The starting design was a nanobody set against the strands of small ribosomal subunit protein uS17c.

Target sequence: MHTKYTIGKVISNKMHKTITVAVNNKISHSKYKKIITKTNKYYAHDENNECHIGDIVKIQPHRPISKKKRWIFIQKILEK

Starting nanobody: QVQLQESGGGLVQPGGSLRLSCAASGRSVSDSLVSWFRQAPGKEREFVAVAIWSLGQTFYADSVQGRFTVSRDDAKNTVYLQMNSLKPEDTAVYYCAIAPDLSSEVEFRYWGQGTQVTVSA

The predicted pose of the binder on its target:
């Protein structure tokens, strides 16, 4: 029920079975009526090393697989 | 069923602008993953831009980043692709596509017929 996915762009796949995913969100600043982009970076588990830099991917929160890896790769949405 | 209709293509000079429209029926664009693709003659279809409005996210192919912008008009259930600073390399048939279910496997099941964009001097 509390599973929450997000979508991001793969920015690194240098580590074995691990991708770094940049997730951006547009956030409205109510006082100045501006839209800004907030970017967070997550480490996600890629069991089969199938992701490449530039891919648009769906990731999901997961119990820690390692110290910093708290997400899993679910699906490639779009390939570069 | 879901139907998509692209419009707004045409002939334009390098450096020019066009706005493509993708009118949808049968499903709200705001609840869907909407993507633009393009295919030039003799080439494979390639990703151009994608919007996931429910997540507040947009992504662009590197080749169009900074020149193309997606937007929407919910009242018309329509998605737009604003194309600025057009180059001959942007010449292609442009398609919009919808993946209607974001909570399961994402699959672009519904496609428009395409609209031709030609950029030449």
């Amino acid at each position: 029920m509390h599973t929450k996915y997000t979508i991001g762009k793969v920015i690194s796949n240098k580590m074995h079975k691990t991708i770094t995913v940049a997730v951006n969100n547009k956030i409205s600043h109510s006082k100045y009526k501006k839209i800004i982009t907030k970017t967070n970076k997550y480490y996600a588990h890629d069991e089969n090393n199938e992701c490449h830099i530039g891919d648009i991917v769906k990731i999901q929160p997961h119990r820690p697989i390692s110290k910093k890896k708290r997400w899993i790769f679910i699906q490639k949405i779009l390939e570069k | 069923q879901v139907q998509l209709q692209e419009s707004g293509g045409g002939l334009v000079q390098p450096g020019g602008s066009l706005r493509l429209s993708c009118a949808a029926s049968g499903r709200s664009v705001s609840d869907s993953l909407v993507s633009w693709f393009r295919q030039a003659p003799g080439k494979e279809r390639e990703f151009v831009a994608v919007a996931i409005w429910s997540l507040g996210q947009t992504f662009y192919a590197d080749s169009v980043q900074g020149r193309f912008t997606v937007s929407r008009d919910d009242a018309k259930n329509t998605v737009y692709l604003q194309m600025n600073s057009l180059k001959p390399e942007d010449t292609a048939v442009y398609y919009c596509a919808i993946a209607p279910d974001l909570s399961s496997e994402v699959e672009f099941r519904y496609w428009g017929q395409g609209t031709q964009v030609t950029v030449s001097a």

Residues are numbered sequentially along each chain, with no antibody numbering scheme. All structures and outcomes came from computation, not experiment.

The nanobody's CDR2 covered target Ile7 with Ile52, Leu55, Gln57 and Phe59. Binder Phe37, Phe47 and Val50 gathered around target Leu78, while Leu33, Val106 and Phe108 rested on target Ile77. The CDR3 backbone hydrogen-bonded to target Tyr5, Lys58 and Gln75, and framework Asp62 formed salt bridges with target Lys9 and Lys80. Each variant was built on the incumbent, the best design up to that point, and compared with it.

Q57N+L102V+V106G shortened three binder side chains. Gln57 had lain against target Ile7 and bonded to its backbone, Leu102 had rested on target Tyr5, and Val106 on target Ile77. The computed verdict was strongly detrimental. No reliable pose emerged, perhaps because reach and nonpolar surface were lost in several places at once.

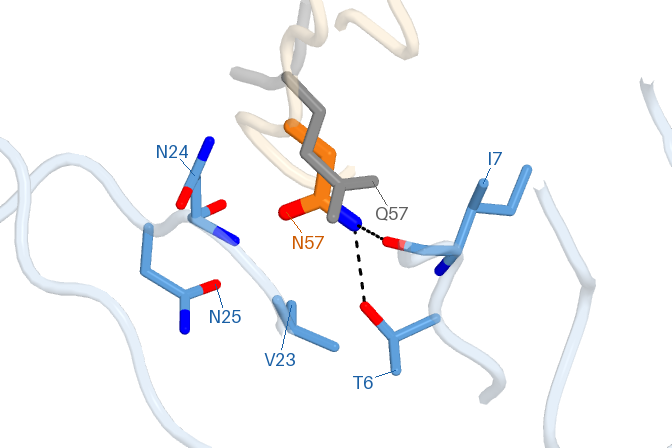
The Q57N swap near target Thr6, Ile7 and Asn24, with the old side chain in gray, the new one in orange and target residues in blue. These views use one predicted model apiece and draw its polar contacts as dashes; the text follows the consensus of the predictions, so the two can differ.

L55H+T58Y+S103W introduced three aromatic rings. Binder Leu55 had packed against target Ile7, whereas Thr58 only grazed target Asn24 and Lys26, and Ser103 target Tyr5 and Lys58. Modelling suggested looser binding than the incumbent's. The variant could not be placed with confidence, so crowding by the rings was only a possible explanation.

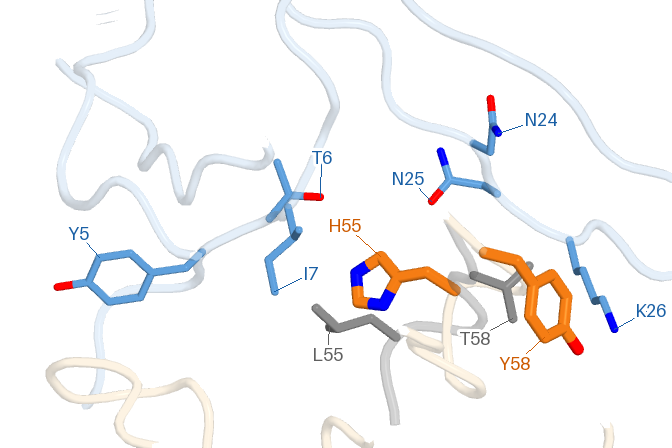
L55H and T58Y beside target Ile7, Asn24 and Lys26.

I52L+L102F+V106M reshaped the binder's hydrophobic contacts with target Ile7, Tyr5 and Ile77, respectively. These swaps were predicted to make it bind much worse, and its position became uncertain. All three residues remained nonpolar, which suggested that shape mattered as well as hydrophobicity.

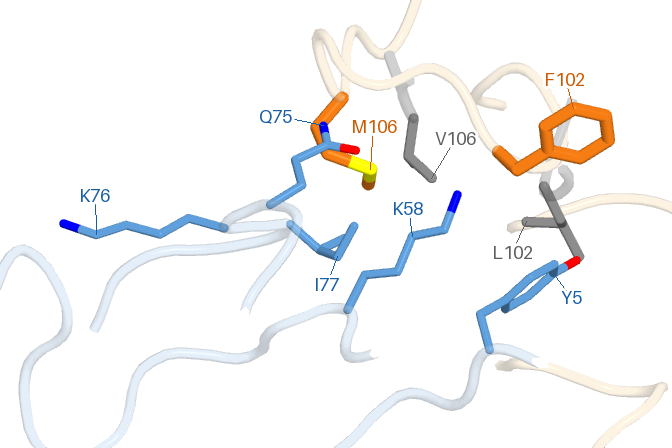
V106M and L102F, overlaid on the earlier design's pose, near target Tyr5, Gln75 and Ile77.

V50A+L102A+F108R altered binder Val50 on target Leu78, Leu102 on target Tyr5, and Phe108 across target Ile77 and Leu78. The variant was expected to fall far short of the incumbent. It had no dependable pose. Trimming two nonpolar side chains while putting a charge beside the Ile77–Leu78 patch was a plausible cause, though no single swap could be blamed.

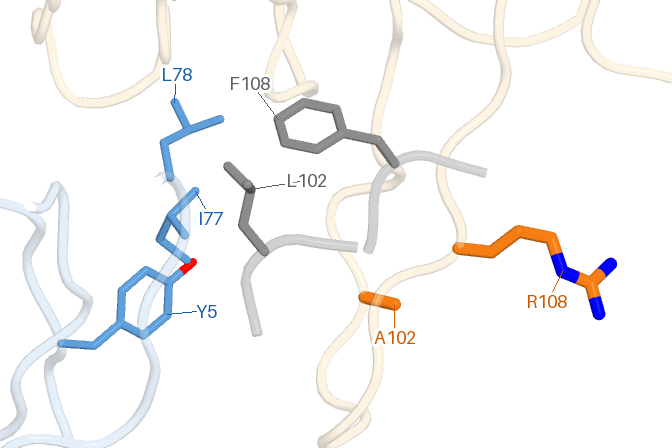
L102A and F108R, overlaid on the earlier design's pose, with target Tyr5, Ile77 and Leu78.

L33Y replaced the CDR1 leucine that leaned on target Ile77. The prediction came back unfavorable, with no convincing placement. Since this swap stood alone, it suggested that the site suited a compact aliphatic side chain better than a longer ring with a polar tip.

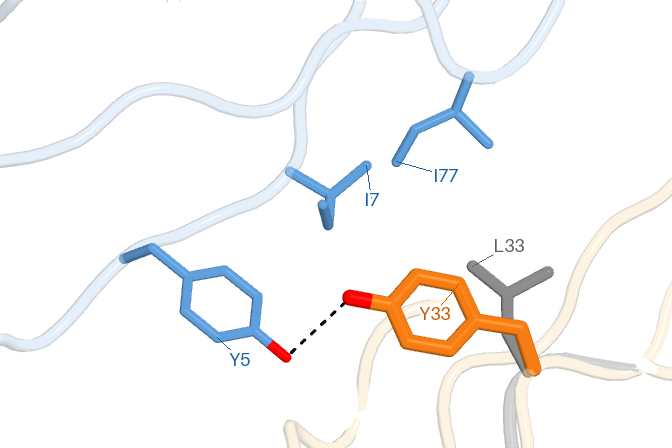
L33Y among target Tyr5, Ile7 and Ile77.

L102D+S103K+S104Y rewrote a stretch of CDR3. Binder Leu102 had packed on target Tyr5 and bonded through its backbone to Tyr5 and Lys58, Ser103 had brushed both, and the Ser104 backbone had bonded to Lys58. The model pointed to weaker binding and left the complex unresolved. An aspartate in place of a nonpolar contact may have been costly, but its effect was not separated from the others.

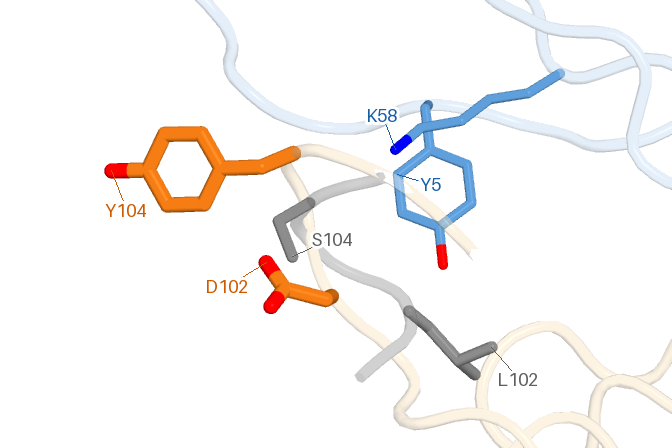
S104Y and L102D near target Tyr5 and Lys58.

L102S changed only the binder leucine lying on target Tyr5. It was predicted to make the nanobody bind worse, and no trustworthy pose resulted. Serine can offer the same backbone hydrogen bonds, so the loss probably came from the side chain, whose nonpolar bulk may have helped seat the loop.

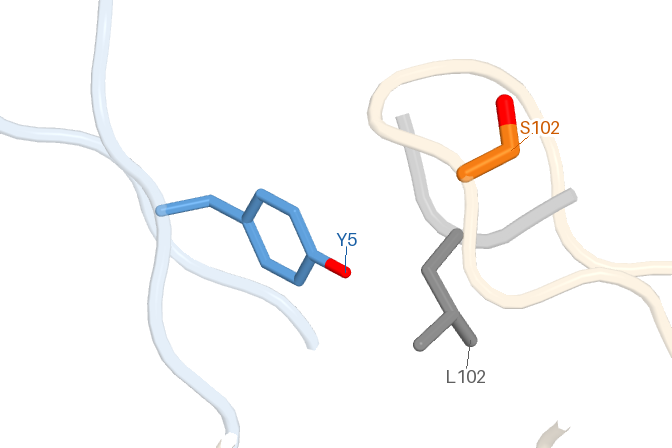
L102S next to target Tyr5.

L102I+S104R+E105R involved binder Leu102 on target Tyr5, Ser104 with its backbone bond to target Lys58, and Glu105, which hardly reached target Gln75. The variant was expected to surpass the starting design and became the incumbent. Ile102 and Arg104 kept the backbone bonds to Lys58, although the Tyr5 contacts at 102 dropped away. Arg105 now packed on Gln75, and binder Leu55 gained a backbone bond to target Asn25. Arginine's long side chain may have supplied useful surface, but the credit belonged to the three swaps together.

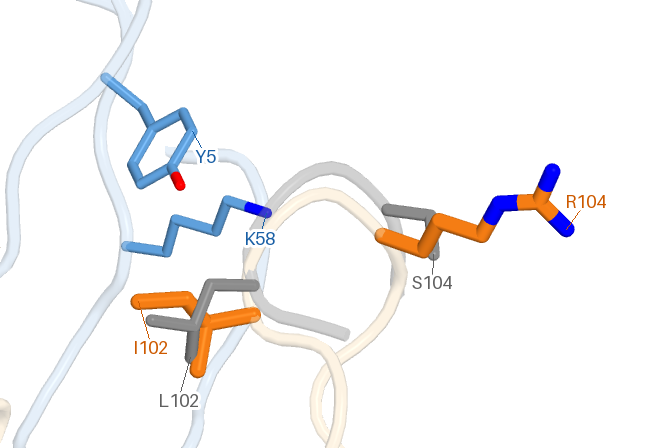
L102I and S104R with target Tyr5 and Lys58.

L55V shortened the CDR2 leucine that packed on target Ile7 and made that backbone bond to Asn25. The modelled effect was severely detrimental. Val55 merely skimmed target Asn24. Binder Gly56 also lost its backbone bond to target Lys26, and Gln57 its packing on Ile7. Valine's shorter reach and branching near the backbone apparently unsettled the whole loop tip.

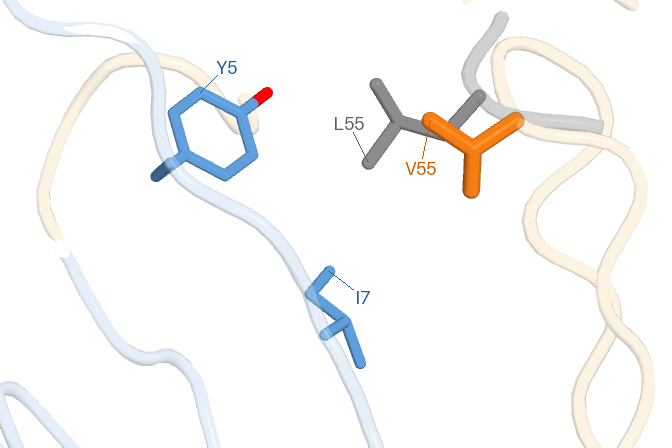
L55V near target Tyr5 and Ile7.

I102V removed one carbon from the binder residue whose backbone bonded to target Lys58. The modelled complex suggested essentially unchanged binding, and the incumbent stayed. Val102 retained the bond and packed on target Tyr5. In this background, a smaller nonpolar side chain seemed sufficient.

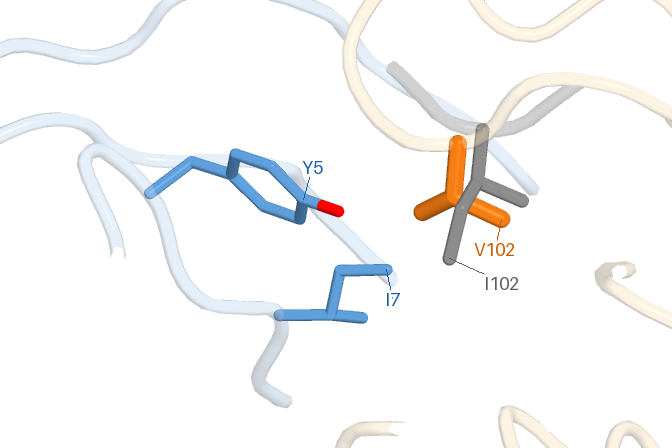
I102V beside target Tyr5 and Ile7.

I102P+V106I+F108L changed binder Ile102 at target Lys58, Val106 at target Gln75 and Ile77, and Phe108 over target Ile77 and Leu78. Predicted binding was about the same, so the swaps were not kept. Pro102 and Ile106 preserved their predecessors' contacts, but Leu108 only grazed Leu78. Binder Ser103 picked up contacts with target Tyr5 and Lys58, while Phe47 lost target Ile56, and Phe59 and Tyr60 lost target Lys9. Gains and losses may have cancelled.

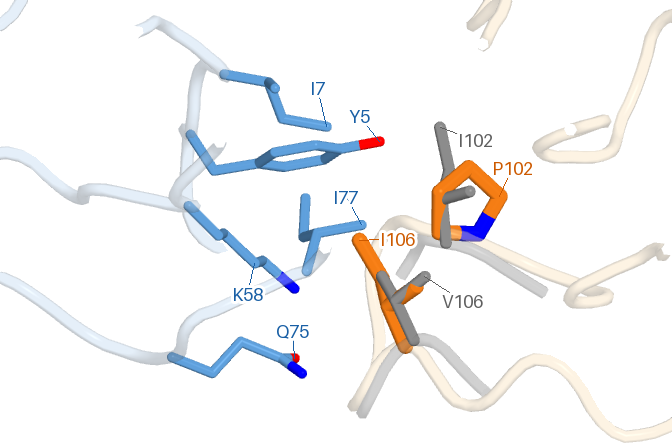
V106I and I102P with target Tyr5, Lys58, Gln75 and Ile77.

F59Y added a hydroxyl to the binder ring spanning target Ile7, Gly8, Lys9, Asn24 and Ile56. The variant was expected to bind better than the incumbent, and replaced it. Tyr59 kept all that packing and added hydrogen bonds to the backbones of Ile7 and Asn24. The likely reason was that an already seated ring could deliver its hydroxyl to nearby backbone groups without giving anything up.

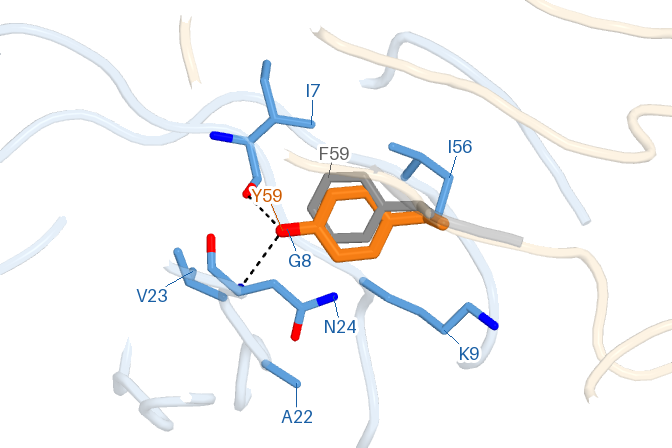
F59Y against target Ile7, Gly8, Lys9, Asn24 and Ile56.

Y59F+R105D+V106E took that hydroxyl away and made two CDR3 positions acidic, where binder Arg105 had packed on target Gln75 and Val106 on target Ile77. The computed result was heavily detrimental, with no credible pose. Phe59 had been compatible with a settled complex before, so the acidic pair probably contributed. The target's many lysines evidently did not make negative charge welcome everywhere.

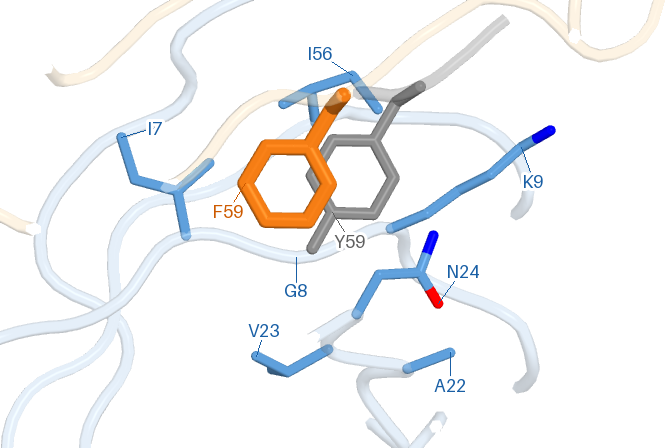
Y59F near target Ile7, Gly8, Asn24 and Ile56.

S103K lengthened a binder residue that had only brushed target Tyr5 and Lys58. Modelling indicated no real change in binding, and the incumbent stood. Lys103 packed on Tyr5 and made a backbone bond to Lys58, but these added contacts brought no evident benefit.

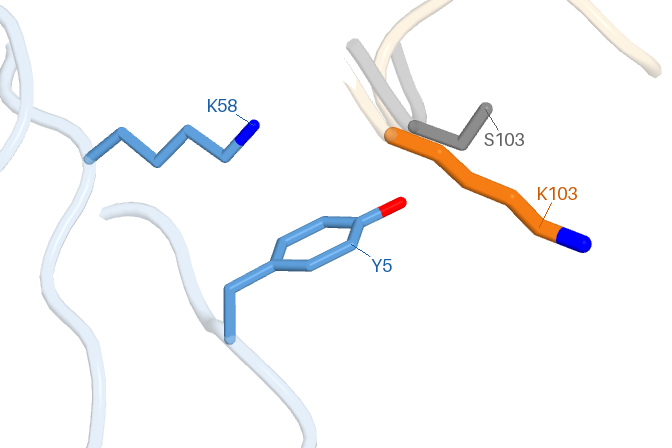
S103K beside target Tyr5 and Lys58.

G56N gave a side chain to the CDR2 glycine, by then in only faint contact with target Lys26. The nanobody was predicted to bind no differently, and the swap was set aside. Asn56 did pack on Lys26, but leaning on a flexible lysine was probably worth little.

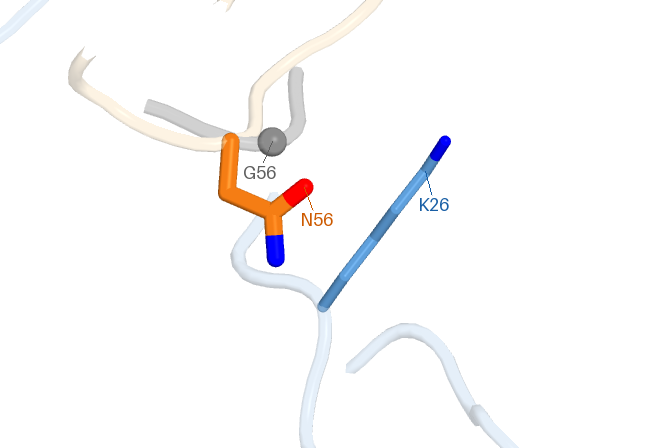
G56N next to target Lys26.

S35T+W53F+S103K changed three lightly engaged binder residues. Ser35 had just reached target Leu78, Trp53 had no lasting target contact, and Ser103 had skimmed target Tyr5 and Lys58. The variant was expected to outdo the incumbent and took its place. Thr35 packed on Leu78, Phe53 remained out of steady contact, and Lys103 only grazed Tyr5. Because S103K alone had been neutral, threonine's extra methyl against Leu78 was the most visible explanation, though an indirect effect of Phe53 or of the combination remained possible.

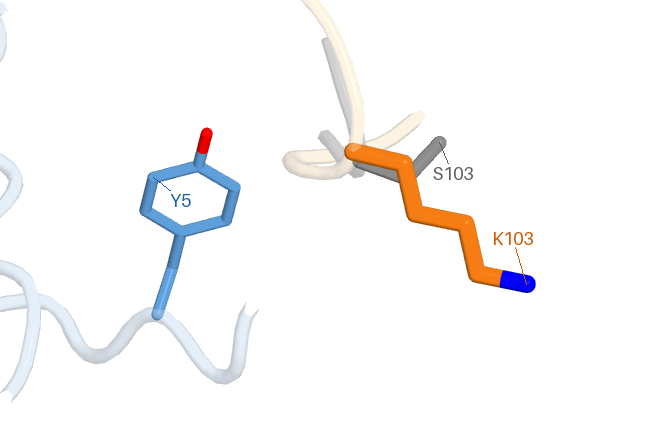
S103K near target Tyr5.

G56N+R104G+R109K involved binder Gly56 at the fringe of target Lys26, Arg104 with its backbone bond to target Lys58, and Arg109, which had no persistent contact. The computed effect was inconsequential, leaving the incumbent in place. Asn56 packed on Lys26 and bonded to its backbone, Gly104 kept the Lys58 bond, and Lys109 stayed clear. Elsewhere, binder Leu33 and Leu55 gained packing, Gln57 lost a bond to target Asn24, and Ile102 traded its packing on target Tyr5 and Ile7 for a backbone bond to Tyr5. Position 104 appeared to contribute mainly through its backbone.

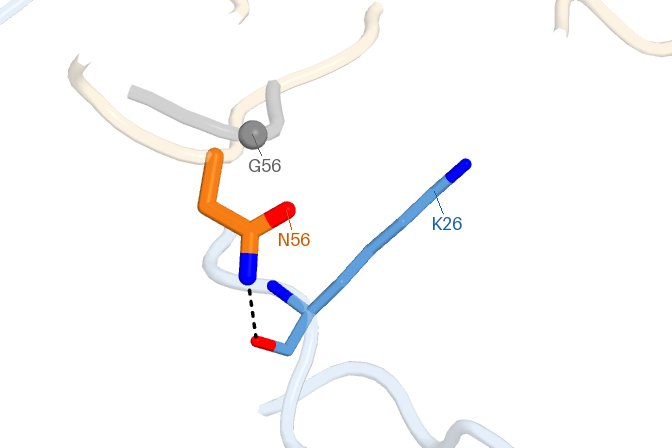
G56N with target Lys26.

G56N was then applied alone to this incumbent, whose Gly56 still scarcely met target Lys26. The model suggested binding comparable to the incumbent's, and the swap was not adopted. Asn56 again packed on Lys26, consistent with a peripheral contact that added little.

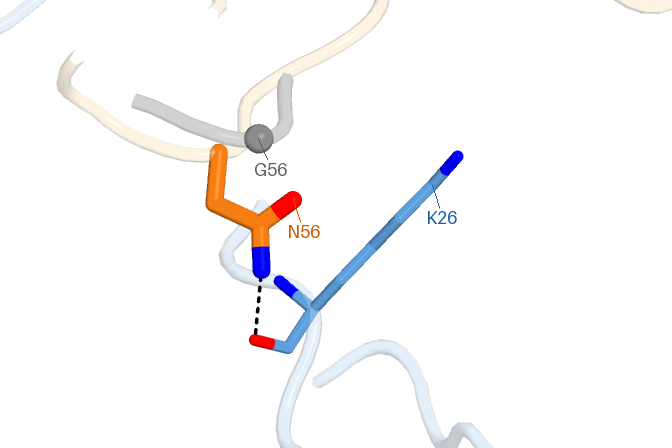
G56N alongside target Lys26.

The best design overall therefore carried S35T+W53F+F59Y+L102I+S103K+S104R+E105R. It was predicted to bind far better than the starting nanobody, with a confidently modelled interface.

Final nanobody: QVQLQESGGGLVQPGGSLRLSCAASGRSVSDSLVTWFRQAPGKEREFVAVAIFSLGQTYYADSVQGRFTVSRDDAKNTVYLQMNSLKPEDTAVYYCAIAPDIKRRVEFRYWGQGTQVTVSA

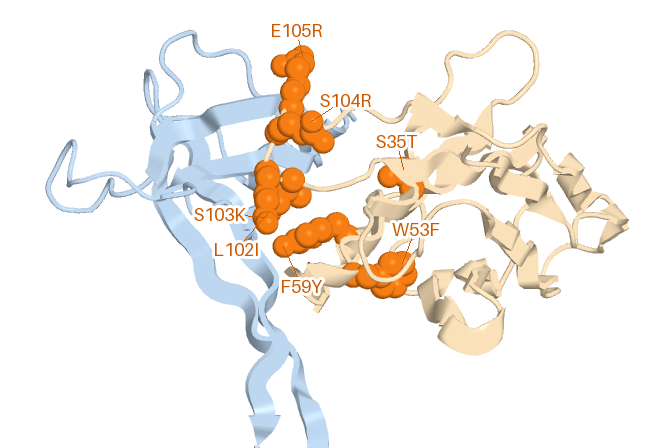
The whole final complex, with the target in pale blue, the binder in pale orange and side chains that differ from the start as orange spheres.

The predictions favored a binder that covered two nonpolar patches and hydrogen-bonded around them. At target Ile7, that meant binder Ile52, Gln57 and especially Tyr59, whose ring packed broadly while its hydroxyl reached the target backbone. Leucine was strongly preferred to valine at 55, even though it made no steady contact in the final model. At target Ile77 and Leu78, the favored set was Thr35, Phe37, Phe47, Val50, Val106 and Phe108. Binder Tyr60 and Asp62 held target Lys9 through a backbone bond and a salt bridge.

In CDR3, the predictions favored a modest nonpolar side chain such as isoleucine or valine at 102, backbone bonds from 102 and 104 to target Lys58 and from 106 to target Gln75, and Arg105 lying on Gln75. Positions 56, 103 and 104 tolerated some variation. The single swaps to avoid were L33Y, L55V and L102S. Seen only in combinations, and so less certain, were the penalties for acidic residues at 102, 105 or 106 and for stripping or charging the side chains that covered target Ile77 and Leu78.